# Swapping residues in a minibinder for a bacterial FMN reductase

The target is a bacterial NAD(P)H-dependent FMN reductase.

Target sequence: MRPVAIIIGSVRAIRIGPQVAAWVKERADDQHLLKTEVVDLASWLLPMDDEPGLPVDGIYIQPHTKAWSEKIADCCGFVFVTPQYNWGYPAPLKNALDHLFREWSGKPALTISYGYHGGQKSAAQLAPVLKRLGMKPLTLQPKIMISAMMHTPGGLLRDPHVALKDHEADVDEALREMATMLANHL

Starting binder: GTKRYLVTVVIAAGDPEPLRTVEVEIEVPSDATEDELKEVAIAKAEAEEELGEDQGFWVRSAKELKS

Here is the predicted structure of the unmutated complex.
Amino acid sequence: MRPVAIIIGSVRAIRIGPQVAAWVKERADDQHLLKTEVVDLASWLLPMDDEPGLPVDGIYIQPHTKAWSEKIADCCGFVFVTPQYNWGYPAPLKNALDHLFREWSGKPALTISYGYHGGQKSAAQLAPVLKRLGMKPLTLQPKIMISAMMHTPGGLLRDPHVALKDHEADVDEALREMATMLANHL
Amino acid sequence: GTKRYLVTVVIAAGDPEPLRTVEVEIEVPSDATEDELKEVAIAKAEAEEELGEDQGFWVRSAKELKS
């Protein structure tokens, strides 16, 4: 079974994306319906604009692009875990999406946004990009609310299981929807 | 009795992206829990600061003021 990639869109030094992604992976693992893998863009080191060709042609010369292409081609679906930065989603996520074209097509996509107002504008700006790349968006797109009392002094979530508990039902349902879409594709 | 604190509150976007800090002076009962202290500090920061889109607070530190 090919994995569903849980892609962490934020690469800042202080970020909660890894905590949200790990929590999502736990939810998916407990359902036993999906094979999931966390993909942290901070680890992928994708430079901007260093391919001479167009992504639509699928001919890549850079080793990092080839590796990224192989990773995404191996995935059967995507969960994008993203904050809201300046009304949008983070630049590294856009860069990762823009490096490829064909590798995204036909695969289910779930956006899980987060923030003090759920990251809803980030999710809204991401949606047309995912559709343009030929992904199949889910009907559920959980918007995770965080609050002042959830943080450690360093800004991370003190207890992700407590902080994210109110979103379990929506995330679990979205993960089941993804599994259904993947099963029907076969 | 009571104790006085100078509390450093971070104003951040939701990842959390720290944007700035403010300091607020608060007075709380001597037996206040850490969470009770944080709630008072955040409430005072909310009264004194205008939040932008998708912004919130958290407490970074508190220093007791001994006068």

All structures and binding outcomes here are computational predictions, not assay results.

## Step 1: G14S, D15F, E39R

This variant is predicted to bind less avidly than the starting design, which stays the baseline. The swaps add a loop hydroxyl, trade a loop acid for an aromatic ring and reverse a charge in helix 1. Neither design docks convincingly, so contacts cannot explain the difference.

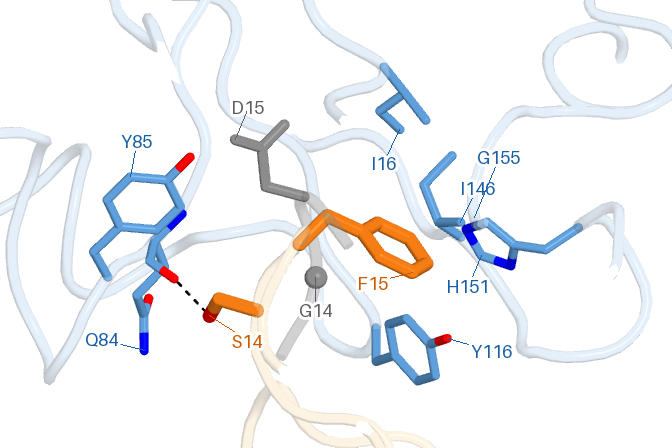
D15F and G14S near target I16, Y85 and Y116, with old side chains gray, new ones orange and target residues blue. Throughout, dashed lines are the polar contacts of just the one model drawn; some don't hold up in repeat predictions, and the text doesn't count them.

## Step 2: F57L

Following F57L, the complex is predicted to be far more stable, and this becomes the baseline. The binder now has a credible placement, with L57 in strand 3 grazing target Y116 and A148. So little contact suggests that leucine helps by fitting where the rigid ring does not.

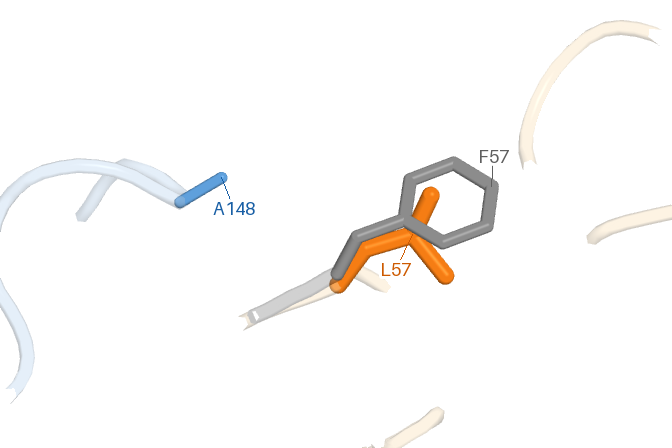
F57L beside target A148.

## Step 3: A12V, L57S, V59Q

In the modelled complex, this variant binds less favorably, so the baseline stays. V12 in strand 1 rests against target Y116 as alanine does, while S57 and Q59 only skim the target. Binder A13 and D54 gain hydrogen bonds to target R12 and Q84, respectively. Making two hydrophobic strand positions polar may outweigh those gains.

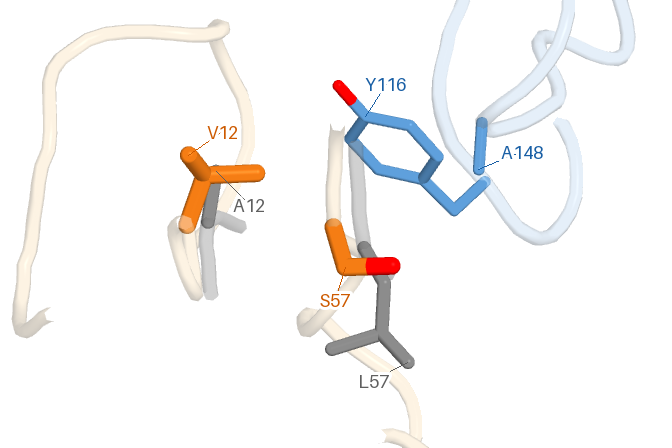
L57S and A12V with target Y116 and A148.

## Step 4: P16Q, R60Y

This pair gives a far worse predicted binder and is dropped. Baseline P16 nestles against target I14, R15, I16, H151 and G155, whereas R60 just brushes target P153. The variant has no reliable placement. Losing the loop's rigid, well-packed proline is the likelier cause, though neither swap is tested alone.

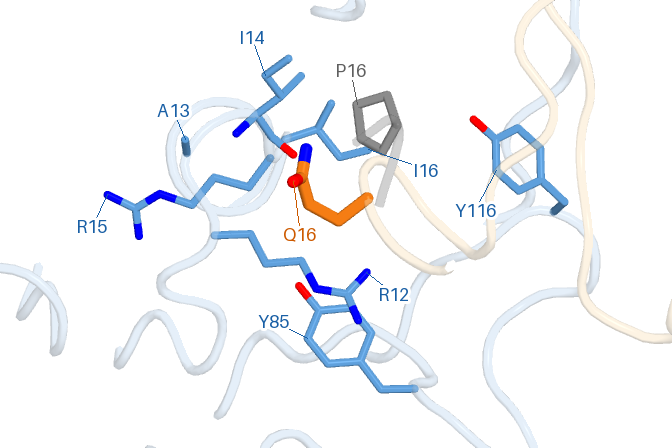
P16Q laid onto the earlier pose, near target I14, R15 and I16.

## Step 5: E39Y, L57K

With these swaps, the binder is expected to bind far less readily, and the baseline holds. E39 normally lies against target M149, but the variant no longer docks convincingly. Either a bulky ring there or a charge at hydrophobic position 57 could be responsible.

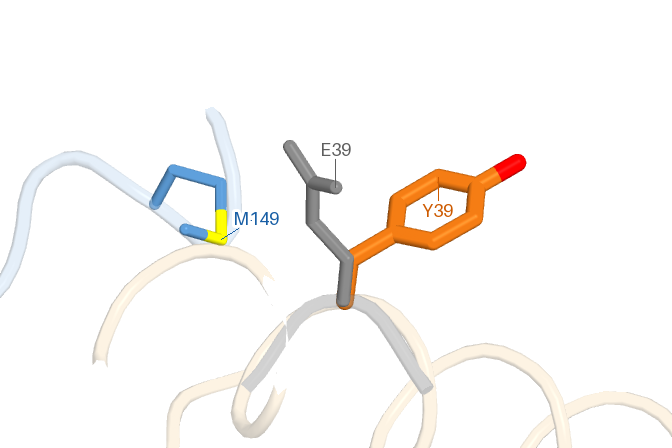
E39Y laid onto the earlier pose, beside target M149.

## Step 6: D15L, P16A, W58N

This variant is predicted to bind far less avidly and is set aside. Baseline D15 hydrogen-bonds to target S10, Y85, Y114 and the I16 backbone, which a leucine side chain cannot do. The other swaps shrink P16 and remove the W58 ring covering target H151, P153, G154 and G155. With three anchors altered and no dependable pose, the blame cannot be divided.

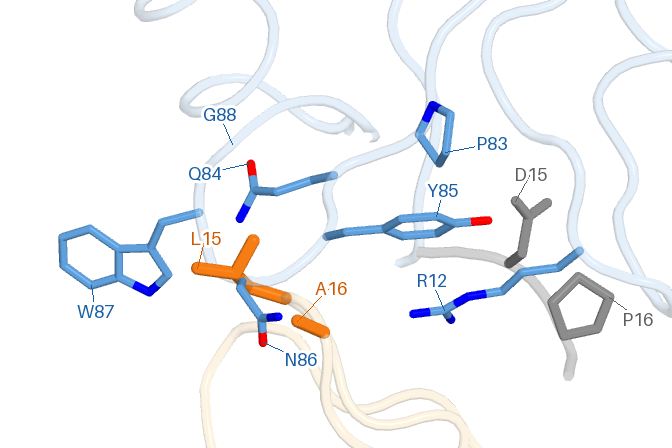
D15L and P16A laid onto the earlier pose, near target R12, P83 and Y85.

## Step 7: A13T, L57I, R60F

Following these swaps, the computed complex is far less stable, so none is kept. All three original strand residues touch the target only lightly, yet the credible placement disappears. Threonine and isoleucine both branch close to the backbone, which might cause crowding.

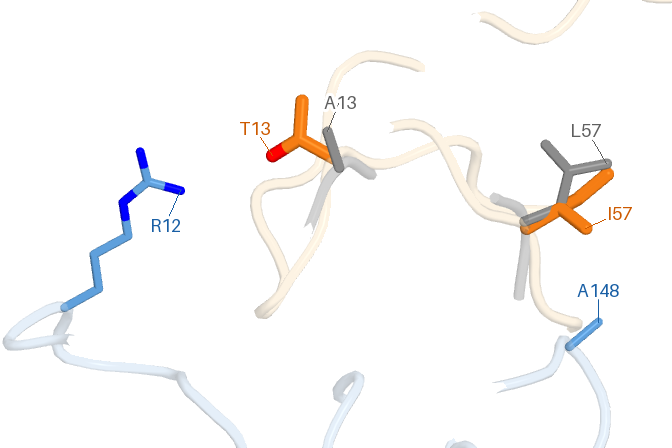
A13T and L57I with target R12 and A148.

## Step 8: L57V

In the modelled complex, L57V binds far less favorably, and leucine stays. This swap alone removes the reliable pose, although L57 only grazes target Y116 and A148. Being hydrophobic is apparently not enough: valine may be too short or branch too early.

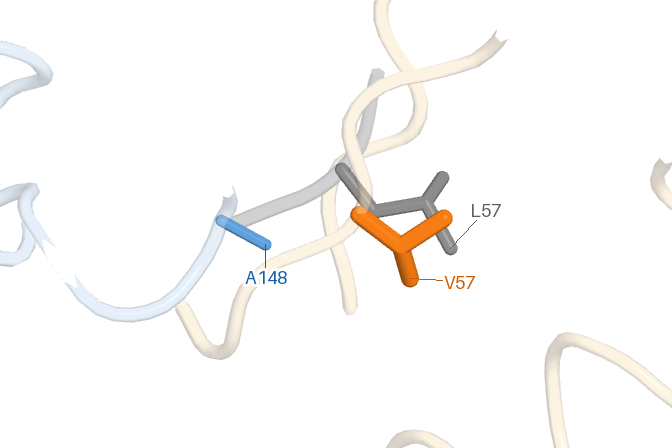
L57V beside target A148.

## Step 9: K38W, I42Y

This one is expected to be a far worse binder and is discarded. In baseline helix 1, K38 leans on target M149 and I42 on target A148. Tryptophan would remove the like-charge pairing of K38 with target R158, but the variant fails to dock convincingly. Two large rings may overfill this face.

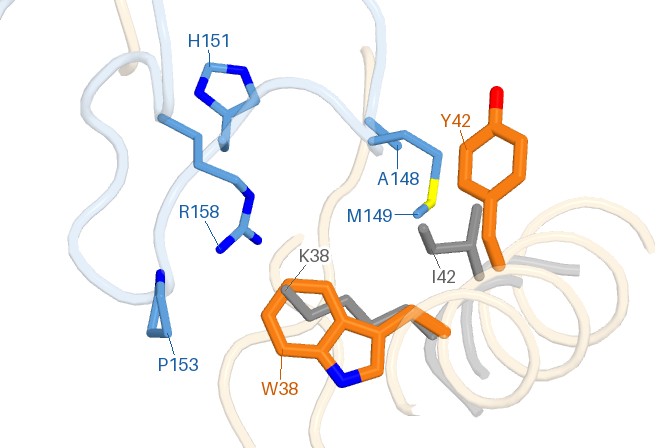
K38W and I42Y near target A148, M149 and R158.

## Step 10: I42L

With I42L, the binder is predicted to bind less readily, so I42 remains. Leucine keeps the contact with target A148 and adds one with M149. The contacts do not explain the decline, though side-chain shape may matter.

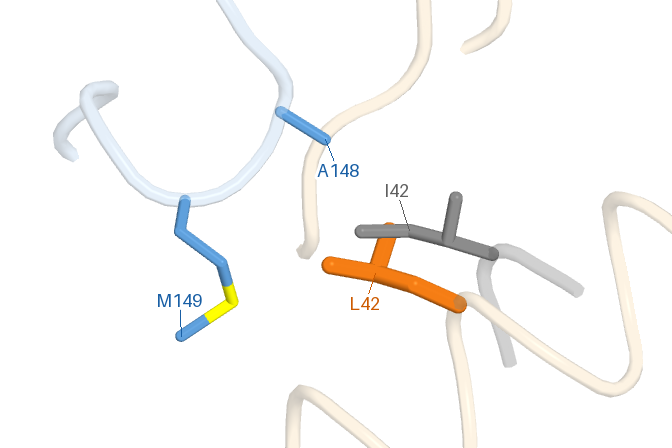
I42L with target A148 and M149.

## Step 11: A13Q, E17T

This variant is predicted to bind more avidly and becomes the baseline. Loop residue T17 hydrogen-bonds to target R12, where glutamate only makes packing contact, while Q13 brushes target N86. Binder P18 now meets target I14, and binder D54 gains hydrogen bonds to target Q84 and the W87 backbone. The richer polar network plausibly helps, but the swaps share the credit.

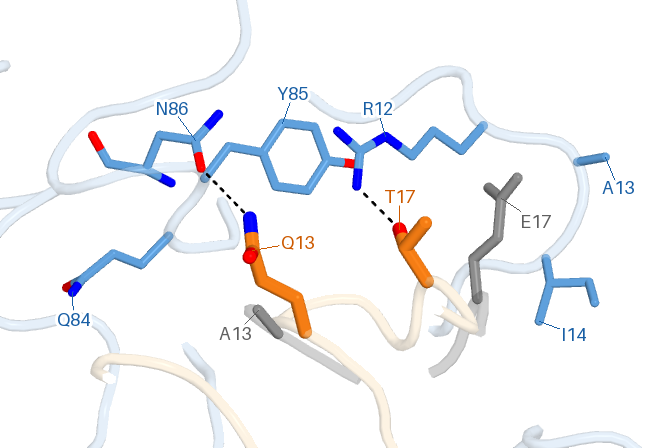
E17T and A13Q near target R12, I14 and N86.

## Step 12: K38R, E39T, W58Y

Following these swaps, the complex is predicted to be more stable, and all three carry forward. Y58 covers the same target H151, P153, G154 and G155 as tryptophan. R38 still lies against target M149, near the like-charged R158. T39 has less contact with M149, and binder D35 loses its salt bridge to R158, so the contacts do not account for the gain.

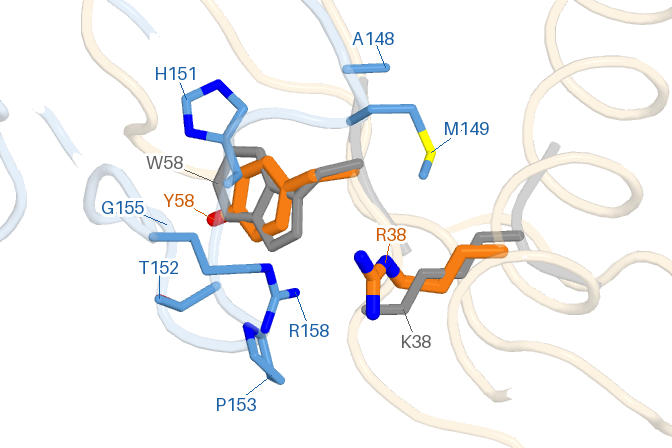
W58Y and K38R near target M149, H151, P153 and R158.

## Step 13: P18D, I42F, E53K

In the modelled complex, this variant binds far less favorably and is dropped. Baseline loop residue E53 forms a salt bridge with target K121 and hydrogen-bonds to target Q84, so lysine probably brings repulsion. The other swaps put a charge by target I14 and a ring by target A148 and M149. Any of these could explain why no credible pose remains.

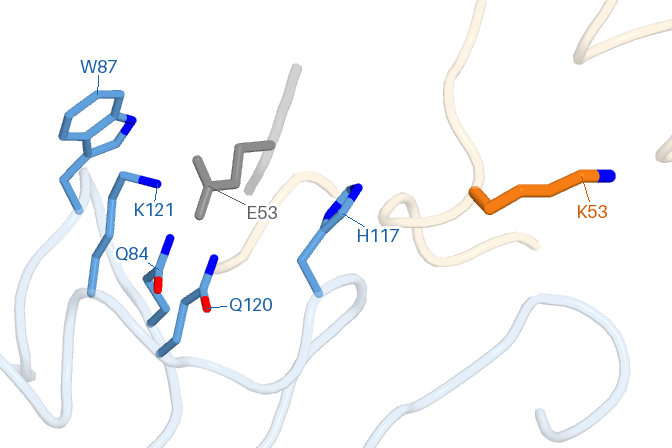
E53K laid onto the earlier pose, near target Q84, H117 and K121.

## Step 14: T17W, Q55Y, R60E

This is predicted to be a far worse binder, and the baseline stands. W17 lies against target R12, Y85 and N86 but lacks threonine's hydrogen bonds to R12 and the I14 backbone. Binder Q13 trades its bond to R12 for one to N86, and binder P16 leaves target I14 and R15 while gaining H151. Y55 and E60 remain peripheral in strand 3, so a displaced loop seems the likeliest explanation.

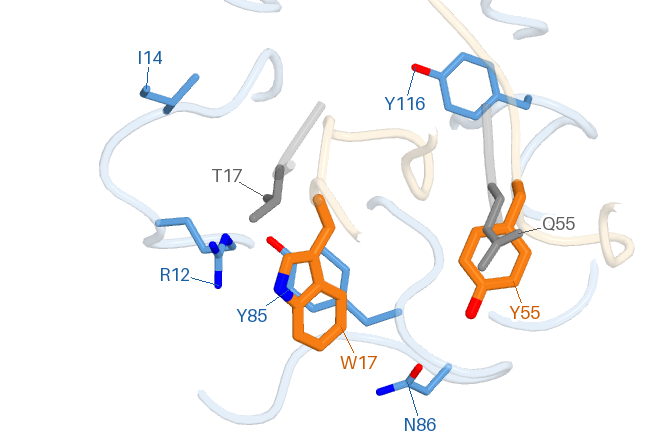
T17W and Q55Y near target R12, Y85, N86 and Y116.

## Step 15: L57M

With L57M, the binder is expected to bind about as before, so leucine stays. Methionine grazes the same target Y116, A148 and H151, although binder I42 loses contact with target M149. Like leucine, it is hydrophobic and unbranched next to the backbone, which may be why it is tolerated.

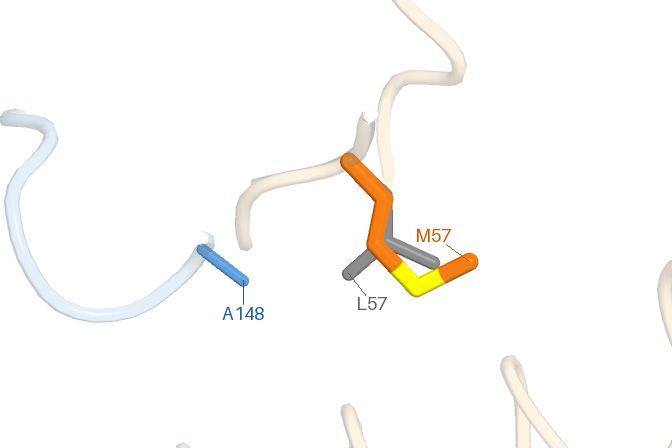
L57M beside target A148.

## What this target wants

The best design comes from step 12 and is predicted to bind far better than the start, with a confidently modelled interface. It carries A13Q, E17T, K38R, E39T, F57L and W58Y.

Final binder: GTKRYLVTVVIAQGDPTPLRTVEVEIEVPSDATEDELRTVAIAKAEAEEELGEDQGLYVRSAKELKS

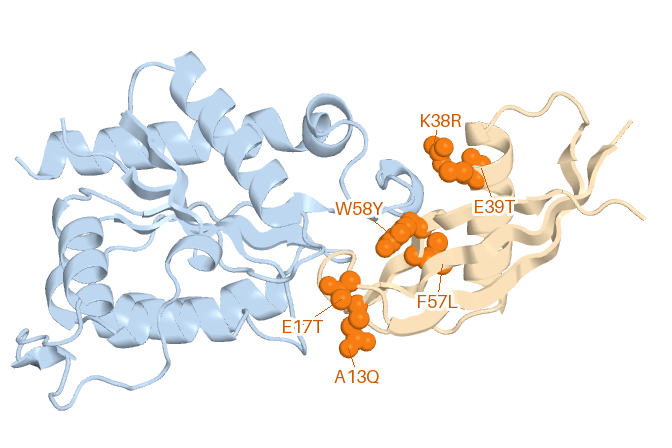
The final complex, with the target pale blue, the binder pale orange and side chains that differ from the start as orange spheres.

The predictions favor a compact binder loop. D15 hydrogen-bonds to target Y85, Y114 and the I16 backbone, P16 and P18 rest against target I14, and T17 and the Q13 backbone bond to target R12. In a second loop, they favor acids: E53 pairs with target K121, and D54 bonds to target Q84 and the N86 and W87 backbone.

Binder D35, R38 and I42 cover target M149, with I42 also meeting A148. Position 58 suits an aromatic ring over target H151 and P153 through G155. Position 57 prefers leucine or methionine despite its light contact.

In these predictions, the clearest things to avoid are phenylalanine or valine at 57 and leucine at 42. Combined swaps also caution against large rings at 17, 38 or 42, a positive charge at 53, and replacing D15 or P16.